# Nanobody variants against a Terriglobus ferredoxin

The target is a (2Fe-2S) ferredoxin from Terriglobus.

Target sequence: MAVPERQILVCINERDPSASRPSCRNEGSKKLKDELKDLVKDAGLKGRVRVLETSCMDQCEHAAVCVVYPDNVWYSFVKAKDAEEIVQEHLLNNRPVEHLLHDNPANLAHAERRAEKRN

Starting nanobody, numbered sequentially along the chain: QVQLVESGGGLVQAGGSLRLSCAASGFTNSKYRMRWYRQAPGKEREWVAAIFRIRSHSYYADSVKGRFTISRDNAKNTVYLQMNSLKPEDTAVYYCNVRATVSEDDFASYWGQGTQVTVSA

Co-folded model of the target and the binder:
Amino acid sequence: MAVPERQILVCINERDPSASRPSCRNEGSKKLKDELKDLVKDAGLKGRVRVLETSCMDQCEHAAVCVVYPDNVWYSFVKAKDAEEIVQEHLLNNRPVEHLLHDNPANLAHAERRAEKRN
Amino acid sequence: QVQLVESGGGLVQAGGSLRLSCAASGFTNSKYRMRWYRQAPGKEREWVAAIFRIRSHSYYADSVKGRFTISRDNAKNTVYLQMNSLKPEDTAVYYCNVRATVSEDDFASYWGQGTQVTVSA
Repeated sequence: MAVPERQILVCINERDPSASRPSCRNEGSKKLKDELKDLVKDAGLKGRVRVLETSCMDQCEHAAVCVVYPDNVWYSFVKAKDAEEIVQEHLLNNRPVEHLLHDNPANLAHAERRAEKRN
Repeated sequence: QVQLVESGGGLVQAGGSLRLSCAASGFTNSKYRMRWYRQAPGKEREWVAAIFRIRSHSYYADSVKGRFTISRDNAKNTVYLQMNSLKPEDTAVYYCNVRATVSEDDFASYWGQGTQVTVSA
């Protein structure tokens, strides 16, 4: 059984809605994961790309979060509507999706604002 | 009310060609993923081809690569499947499918009624 060329890991951790820290499941990550799996099939990537669920990856202020390995490219504030762009640009054409990058300045600022609300 | 109407199926000899059409109505715009599936008697429905919303890139199952071409006419809101070099193994009911946004975080699939393609030896 051959190993995939790439894996996209989607955090599906869920916190109680009253928790001060966000969680990826509450930000729609399960629907994101399901859409990514559908798209991987539609792109003919079955067997080459695996879509995997994870527990919390400690980037909750960036929820929903996913990461592509072996590339080690982290995406922030990802919604199911973003899945096609990730598959087409990154997984098929090796172009990371710039506006979703974890280290994108707008995303860093957004995550900082979420962290400031947490006391 | 989304409606998908397939046409263009029929009987053809091996080596022949057919062009399937799927006319879509009820969409607010043409930014949805569109695809073709097929189902032979006694088999599970299988994916054949897709045309992505972004840049209209097309992708194919290995069994049809080089023989089938999916395309889209956005002005007519119609998707096509050009099937060349047909084989008896291509015999199936062909279904058009649209994967469309129902909300920012949710998608639904809409299916046509299907059109029969029969390839005789």

All structures and mutation effects here come from comparing computed models, and none is measured.

## E104D and D105Y

Together, E104D and D105Y in CDR3 are predicted to be beneficial. Glu104 only rested against target Lys81, whereas the shorter Asp104 forms salt bridges with target Lys79 and Lys81 and backbone hydrogen bonds with Ala80 and Lys81. Tyr105 gives up its predecessor's bonds to target Lys79 and Ala80 and lies against Glu27 and Lys79. Position 104 seems to take over the anchoring role, freeing 105 for packing, though neither mutation is tested alone. This variant becomes the parent sequence.

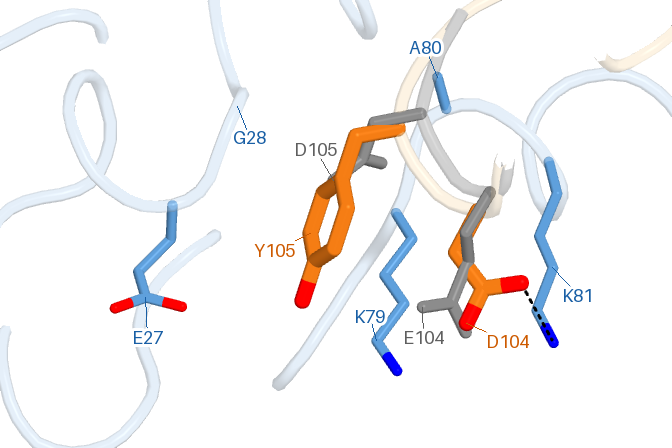
E104D and D105Y near target Glu27 and Lys79 to Lys81, with old side chains gray, new ones orange and target residues blue. Dashes in these pictures mark polar contacts in a single prediction; only those that persist from model to model count as bonds in the text.

## R33K and F107L

The R33K and F107L variant is predicted to bind far worse, with no reliable docked structure. In the parent, Arg33 of CDR1 pairs with target Glu35, Asp38, Asp42 and Glu84, while Phe107 of CDR3 covers target Glu35, Ala80 and Lys81. Lysine keeps the charge but lacks arginine's broad guanidinium group, and leucine offers less surface than a ring. Either loss could be responsible.

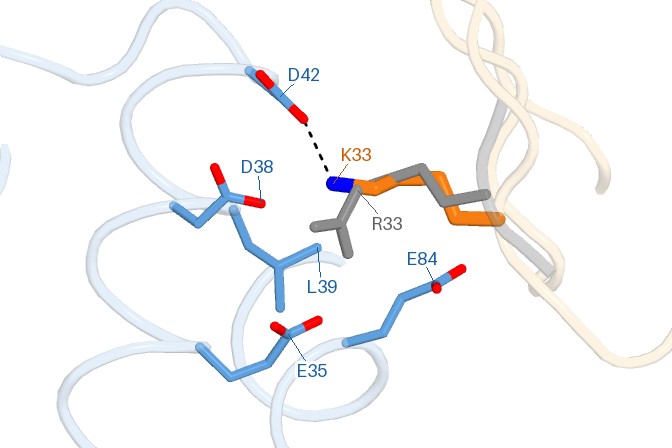
R33K beside target Glu35, Asp38, Asp42 and Glu84.

## T101R

T101R in CDR3 is predicted to bind better. Thr101 had no lasting contact, whereas Arg101 reaches target Lys81, and binder Arg33 now also packs against target Asp42. The added packing may outweigh the repulsion between arginine and lysine, but the contacts explain the gain only partly. The parent sequence takes up T101R.

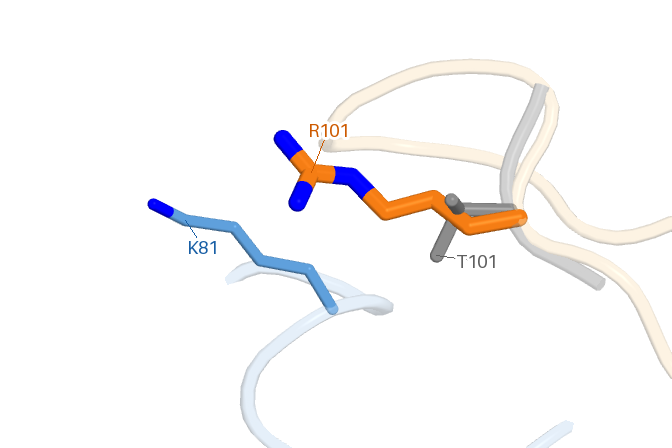
T101R next to target Lys81.

## F52S and Y105R

Combining F52S with Y105R is predicted to be strongly deleterious, and the model finds no convincing complex. Phe52 of CDR2 normally sits among target Leu39, Asp42, Ala43, Glu84, Val87 and Gln88, a partly hydrophobic surface that serine is too small to cover. Arg105 would also bring positive charge toward target Lys79.

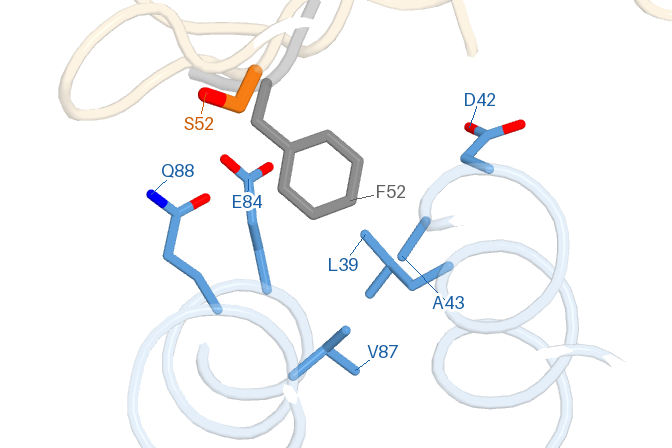
F52S, overlaid on the parent pose, among target Leu39, Ala43, Val87 and Gln88.

## R35E and Y105H

With R35E and Y105H, predicted binding is much worse and the placement becomes uncertain. Arg35 of CDR1 forms salt bridges with target Asp38 and Asp42, which glutamate would be expected to repel. The smaller ring at binder position 105 may contribute too.

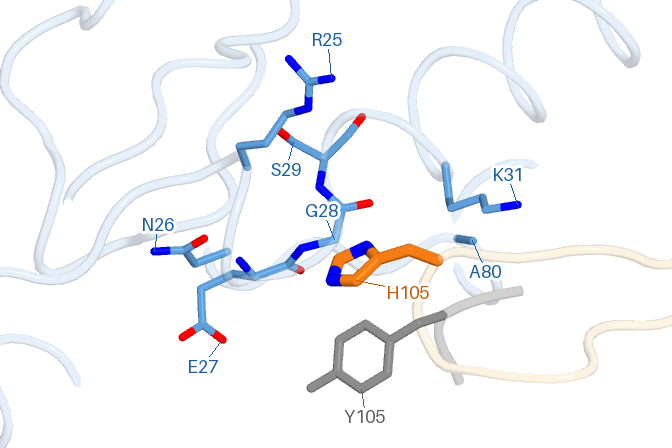
Y105H, overlaid on the parent pose, near target Glu27, Gly28, Lys31 and Ala80.

## R35M and F52I

R35M plus F52I is predicted to bind far worse, again without a dependable pose. Methionine cannot replace the charge pairing with target Asp38 and Asp42. Isoleucine stays hydrophobic but may fit against target Leu39 and Val87 less well than a flat ring. The two effects cannot be separated.

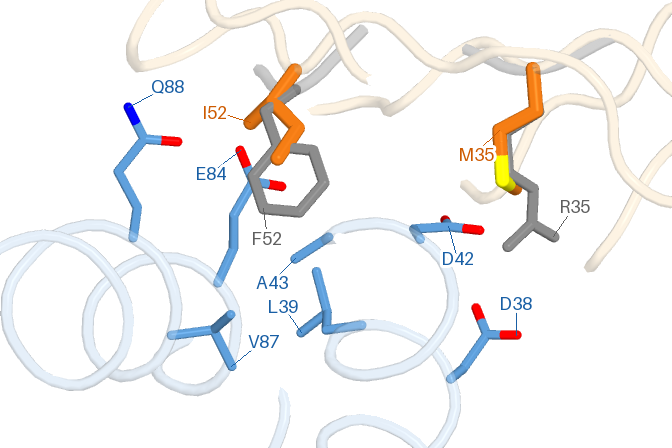
R35M and F52I, overlaid on the parent pose, near target Asp38, Leu39, Asp42 and Val87.

## R33M and I54S

The pair R33M and I54S is predicted to be highly deleterious, leaving the docking unresolved. Met33 removes the charge facing the target's acidic cluster around Asp38. In CDR2, Ile54 packs against target Glu84, Glu85 and Gln88. Serine could keep its backbone hydrogen bond to Glu84, but probably little of that packing.

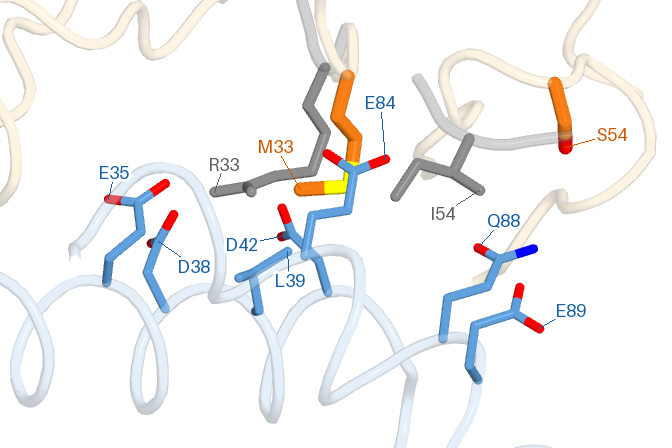
R33M and I54S, overlaid on the parent pose, near target Glu35, Asp38, Asp42, Glu84 and Gln88.

## D104Y and F107Y

A variant carrying D104Y and F107Y is predicted to bind much worse and has no trustworthy pose. Tyr104 cannot form the salt bridge to target Lys79, and its bulk may disturb the backbone pairing. Tyr107 adds a hydroxyl that may be hard to accommodate near target Ala80.

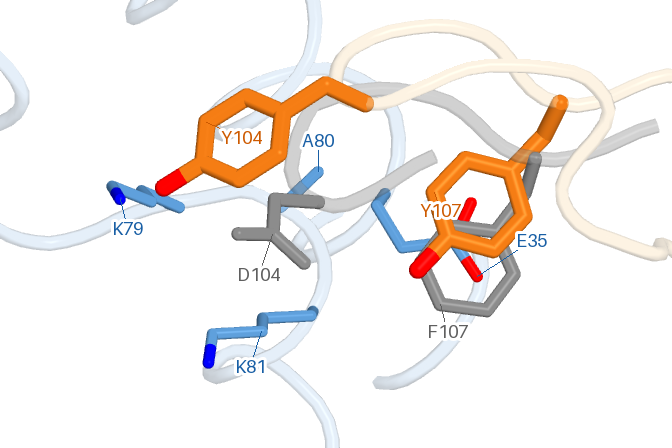
D104Y and F107Y, overlaid on the parent pose, by target Glu35 and Lys79 to Lys81.

## I54L

I54L is predicted to be neutral. Leucine keeps the backbone hydrogen bond to target Glu84 and the packing on Glu84 and Glu85, and trades packing on Gln88 for a backbone bond to it. Binder His57 loses its own bond to that glutamine. These exchanges appear to cancel, and the parent sequence keeps Ile54.

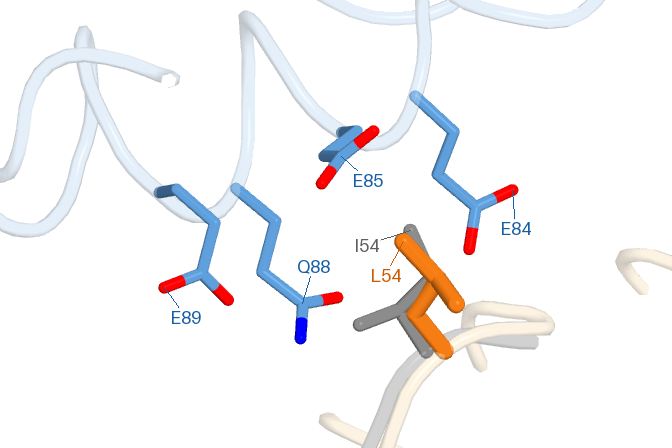
I54L against target Glu84, Glu85, Gln88 and Glu89.

## R35F and Y105D

R35F with Y105D is predicted to be severely deleterious, and no credible binding mode emerges. Phenylalanine places an uncharged ring by target Asp38 and Asp42. Asp105 restores the starting residue, but now beside binder Asp104 and Asp106, and may be repelled by target Glu27, which the tyrosine touched.

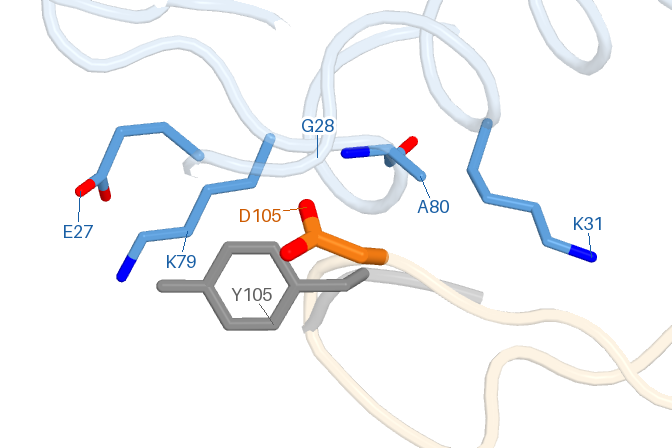
Y105D, overlaid on the parent pose, near target Glu27, Lys31 and Lys79.

## R53K and Y105H

The R53K and Y105H variant is predicted to bind far worse. Lys53 in CDR2 retains the backbone hydrogen bond to target Glu84 and adds packing there. His105 no longer packs on target Glu27, but bonds to the backbone of Glu27 and Ala80 and touches Gly28 and Lys79. These contacts do not account for so large a drop.

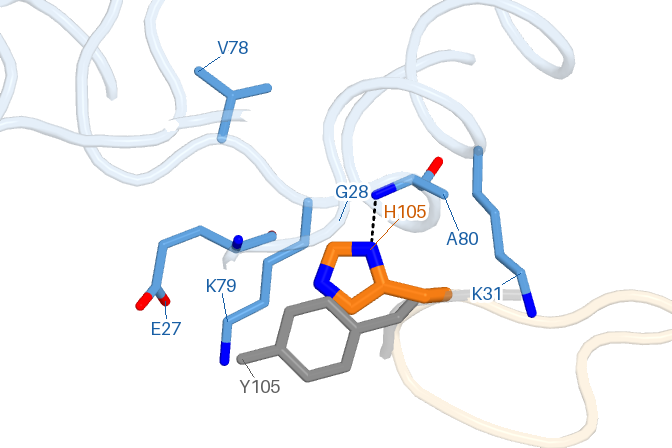
Y105H near target Glu27, Gly28, Lys79 and Ala80.

## F52K

On its own, F52K is predicted to be strongly deleterious, and the nanobody has no well-defined placement. Although target Asp42 and Glu84 are close, a positive charge does not substitute for the ring. The likely need here is nonpolar coverage of target Leu39, Ala43 and Val87, which also fits the earlier serine variant and, if shape matters too, the isoleucine one.

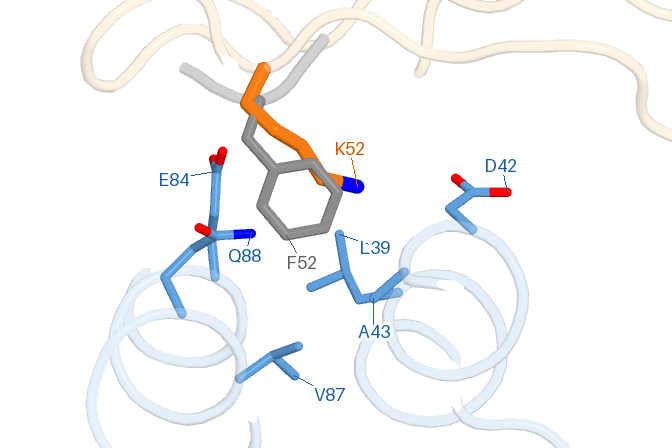
F52K among target Leu39, Asp42, Ala43, Glu84 and Val87.

## H57A and Y59H

H57A and Y59H, both in CDR2, are jointly predicted to bind better. Ala57 still touches target Gln88 but loses the hydrogen bond to it. His59 supplies that bond while preserving the tyrosine's packing on target Ala43 and Leu92, and binder Arg35 gains packing on target Asp42. Smaller side chains may let this region settle more snugly. Both mutations enter the parent sequence.

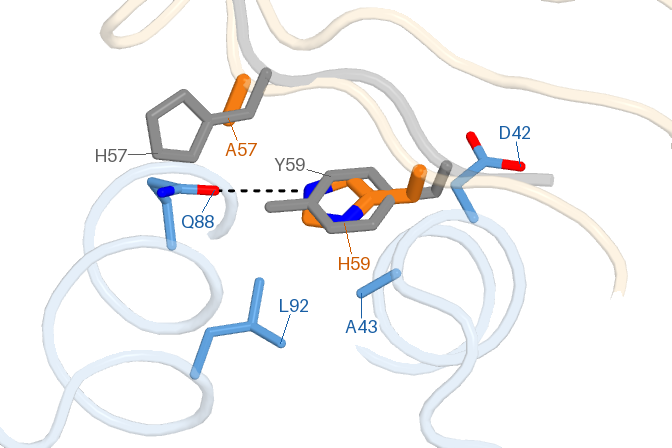
H57A and Y59H near target Asp42, Ala43, Gln88 and Leu92.

## R33K and D104Q

Pairing R33K with D104Q is predicted to bind much worse, with no reliable complex. Glutamine lacks the charge that pairs Asp104 with target Lys79. Lysine at binder position 33 again accompanies a large loss, suggesting that the acidic cluster prefers arginine, though R33K is never tested alone.

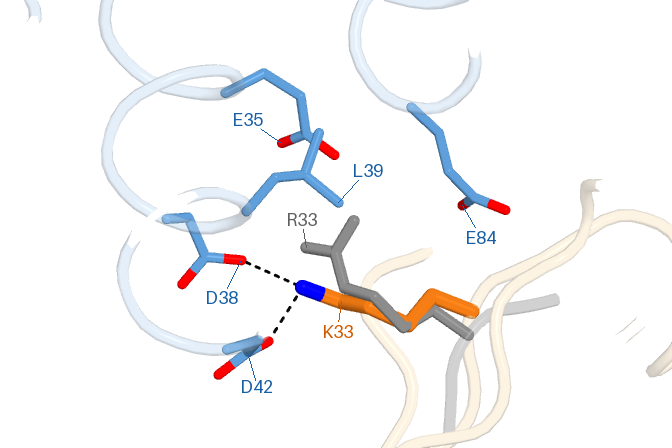
R33K facing target Glu35, Asp38, Asp42 and Glu84.

## F52S and R101H

F52S together with R101H is predicted to be highly deleterious, and the docking is uncertain. Serine would again uncover the target's Leu39 and Val87 patch, which may be explanation enough. The shorter His101 could also lose contact with target Lys81.

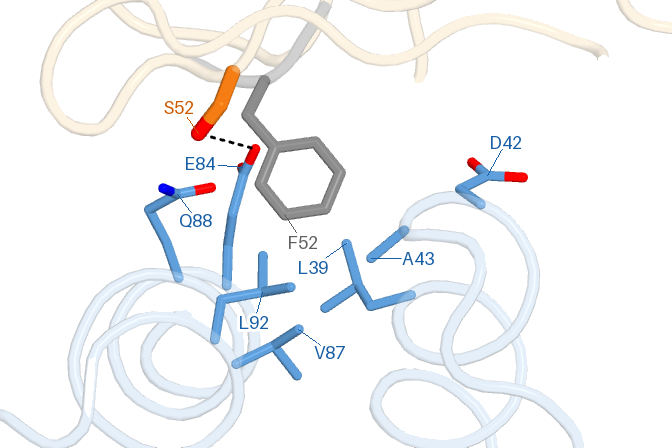
F52S near target Leu39, Ala43, Val87 and Leu92.

## I54H

I54H is predicted to bind worse. Histidine keeps the contacts with target Glu84, Glu85 and Gln88 and adds packing and a hydrogen bond to Glu89, but binder His59 loses touch with target Leu92. Given the neutral leucine result, an aliphatic side chain may seat CDR2 better than a polar ring. The parent sequence is unchanged.

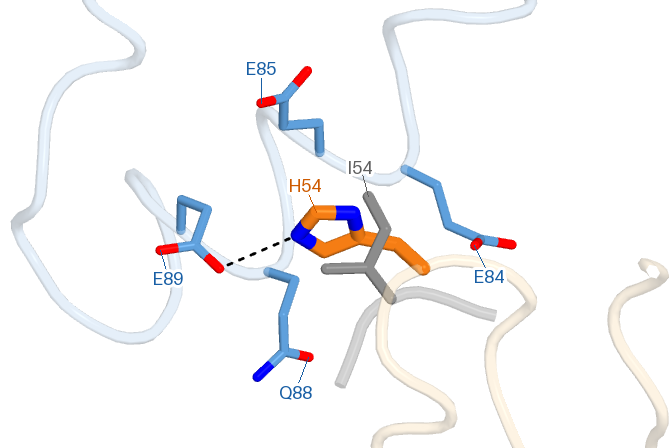
I54H against target Glu84, Glu85, Gln88 and Glu89.

## A50S and D104G

The A50S and D104G combination is predicted to bind far worse. Ser50 in CDR2 still packs on target Asp42 and gains a hydrogen bond to its backbone. Gly104, however, makes no stable contact, so the links to target Lys79, Ala80 and Lys81 disappear. Binder Arg101 also leaves target Lys81, and binder Tyr105 leaves target Glu27. This pattern points to a loosened CDR3, although A50S may share responsibility.

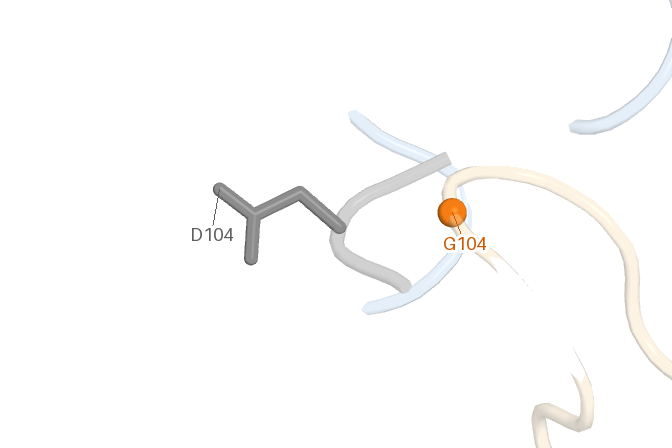
D104G, with the parent binder overlaid on the new pose and no target residue close enough to draw.

## What this target wants from a binder

The best design carries T101R, E104D, D105Y, H57A and Y59H. It is predicted to bind far better than the starting nanobody, with a confidently modelled interface.

Final sequence: QVQLVESGGGLVQAGGSLRLSCAASGFTNSKYRMRWYRQAPGKEREWVAAIFRIRSASHYADSVKGRFTISRDNAKNTVYLQMNSLKPEDTAVYYCNVRARVSDYDFASYWGQGTQVTVSA

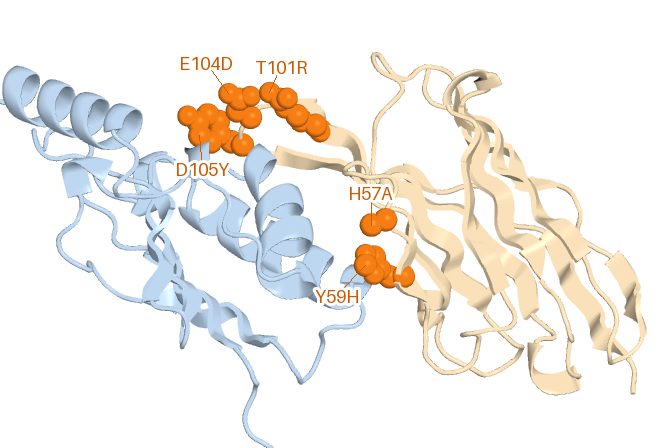
The final complex, with the target pale blue, the binder pale orange and the mutated side chains as orange spheres.

The predictions favor arginines facing the target's acidic helical surface. Binder Arg33, Arg35 and Arg99 pair with target Glu35, Asp38, Asp42 and Glu84 between them. Beside these, the models favor phenylalanine at binder position 52, covering target Leu39, Ala43 and Val87, and isoleucine or leucine at 54. Binder Ala57 and His59 together suit target Gln88 and Leu92.

In CDR3, the favored arrangement is a short acidic side chain at 104, pairing with target Lys79 while its backbone bonds to Ala80 and Lys81. Binder Arg101, Tyr105 and Phe107 supply packing around it.

The predictions disfavor lysine at binder position 52 and histidine at 54. Every variant that replaces Arg33, Arg35, Asp104, Tyr105 or Phe107 is also predicted to bind far worse, so these are best retained, although that evidence comes only from paired mutations. An added hydrogen bond is no guarantee of better predicted binding, especially when packing is lost elsewhere.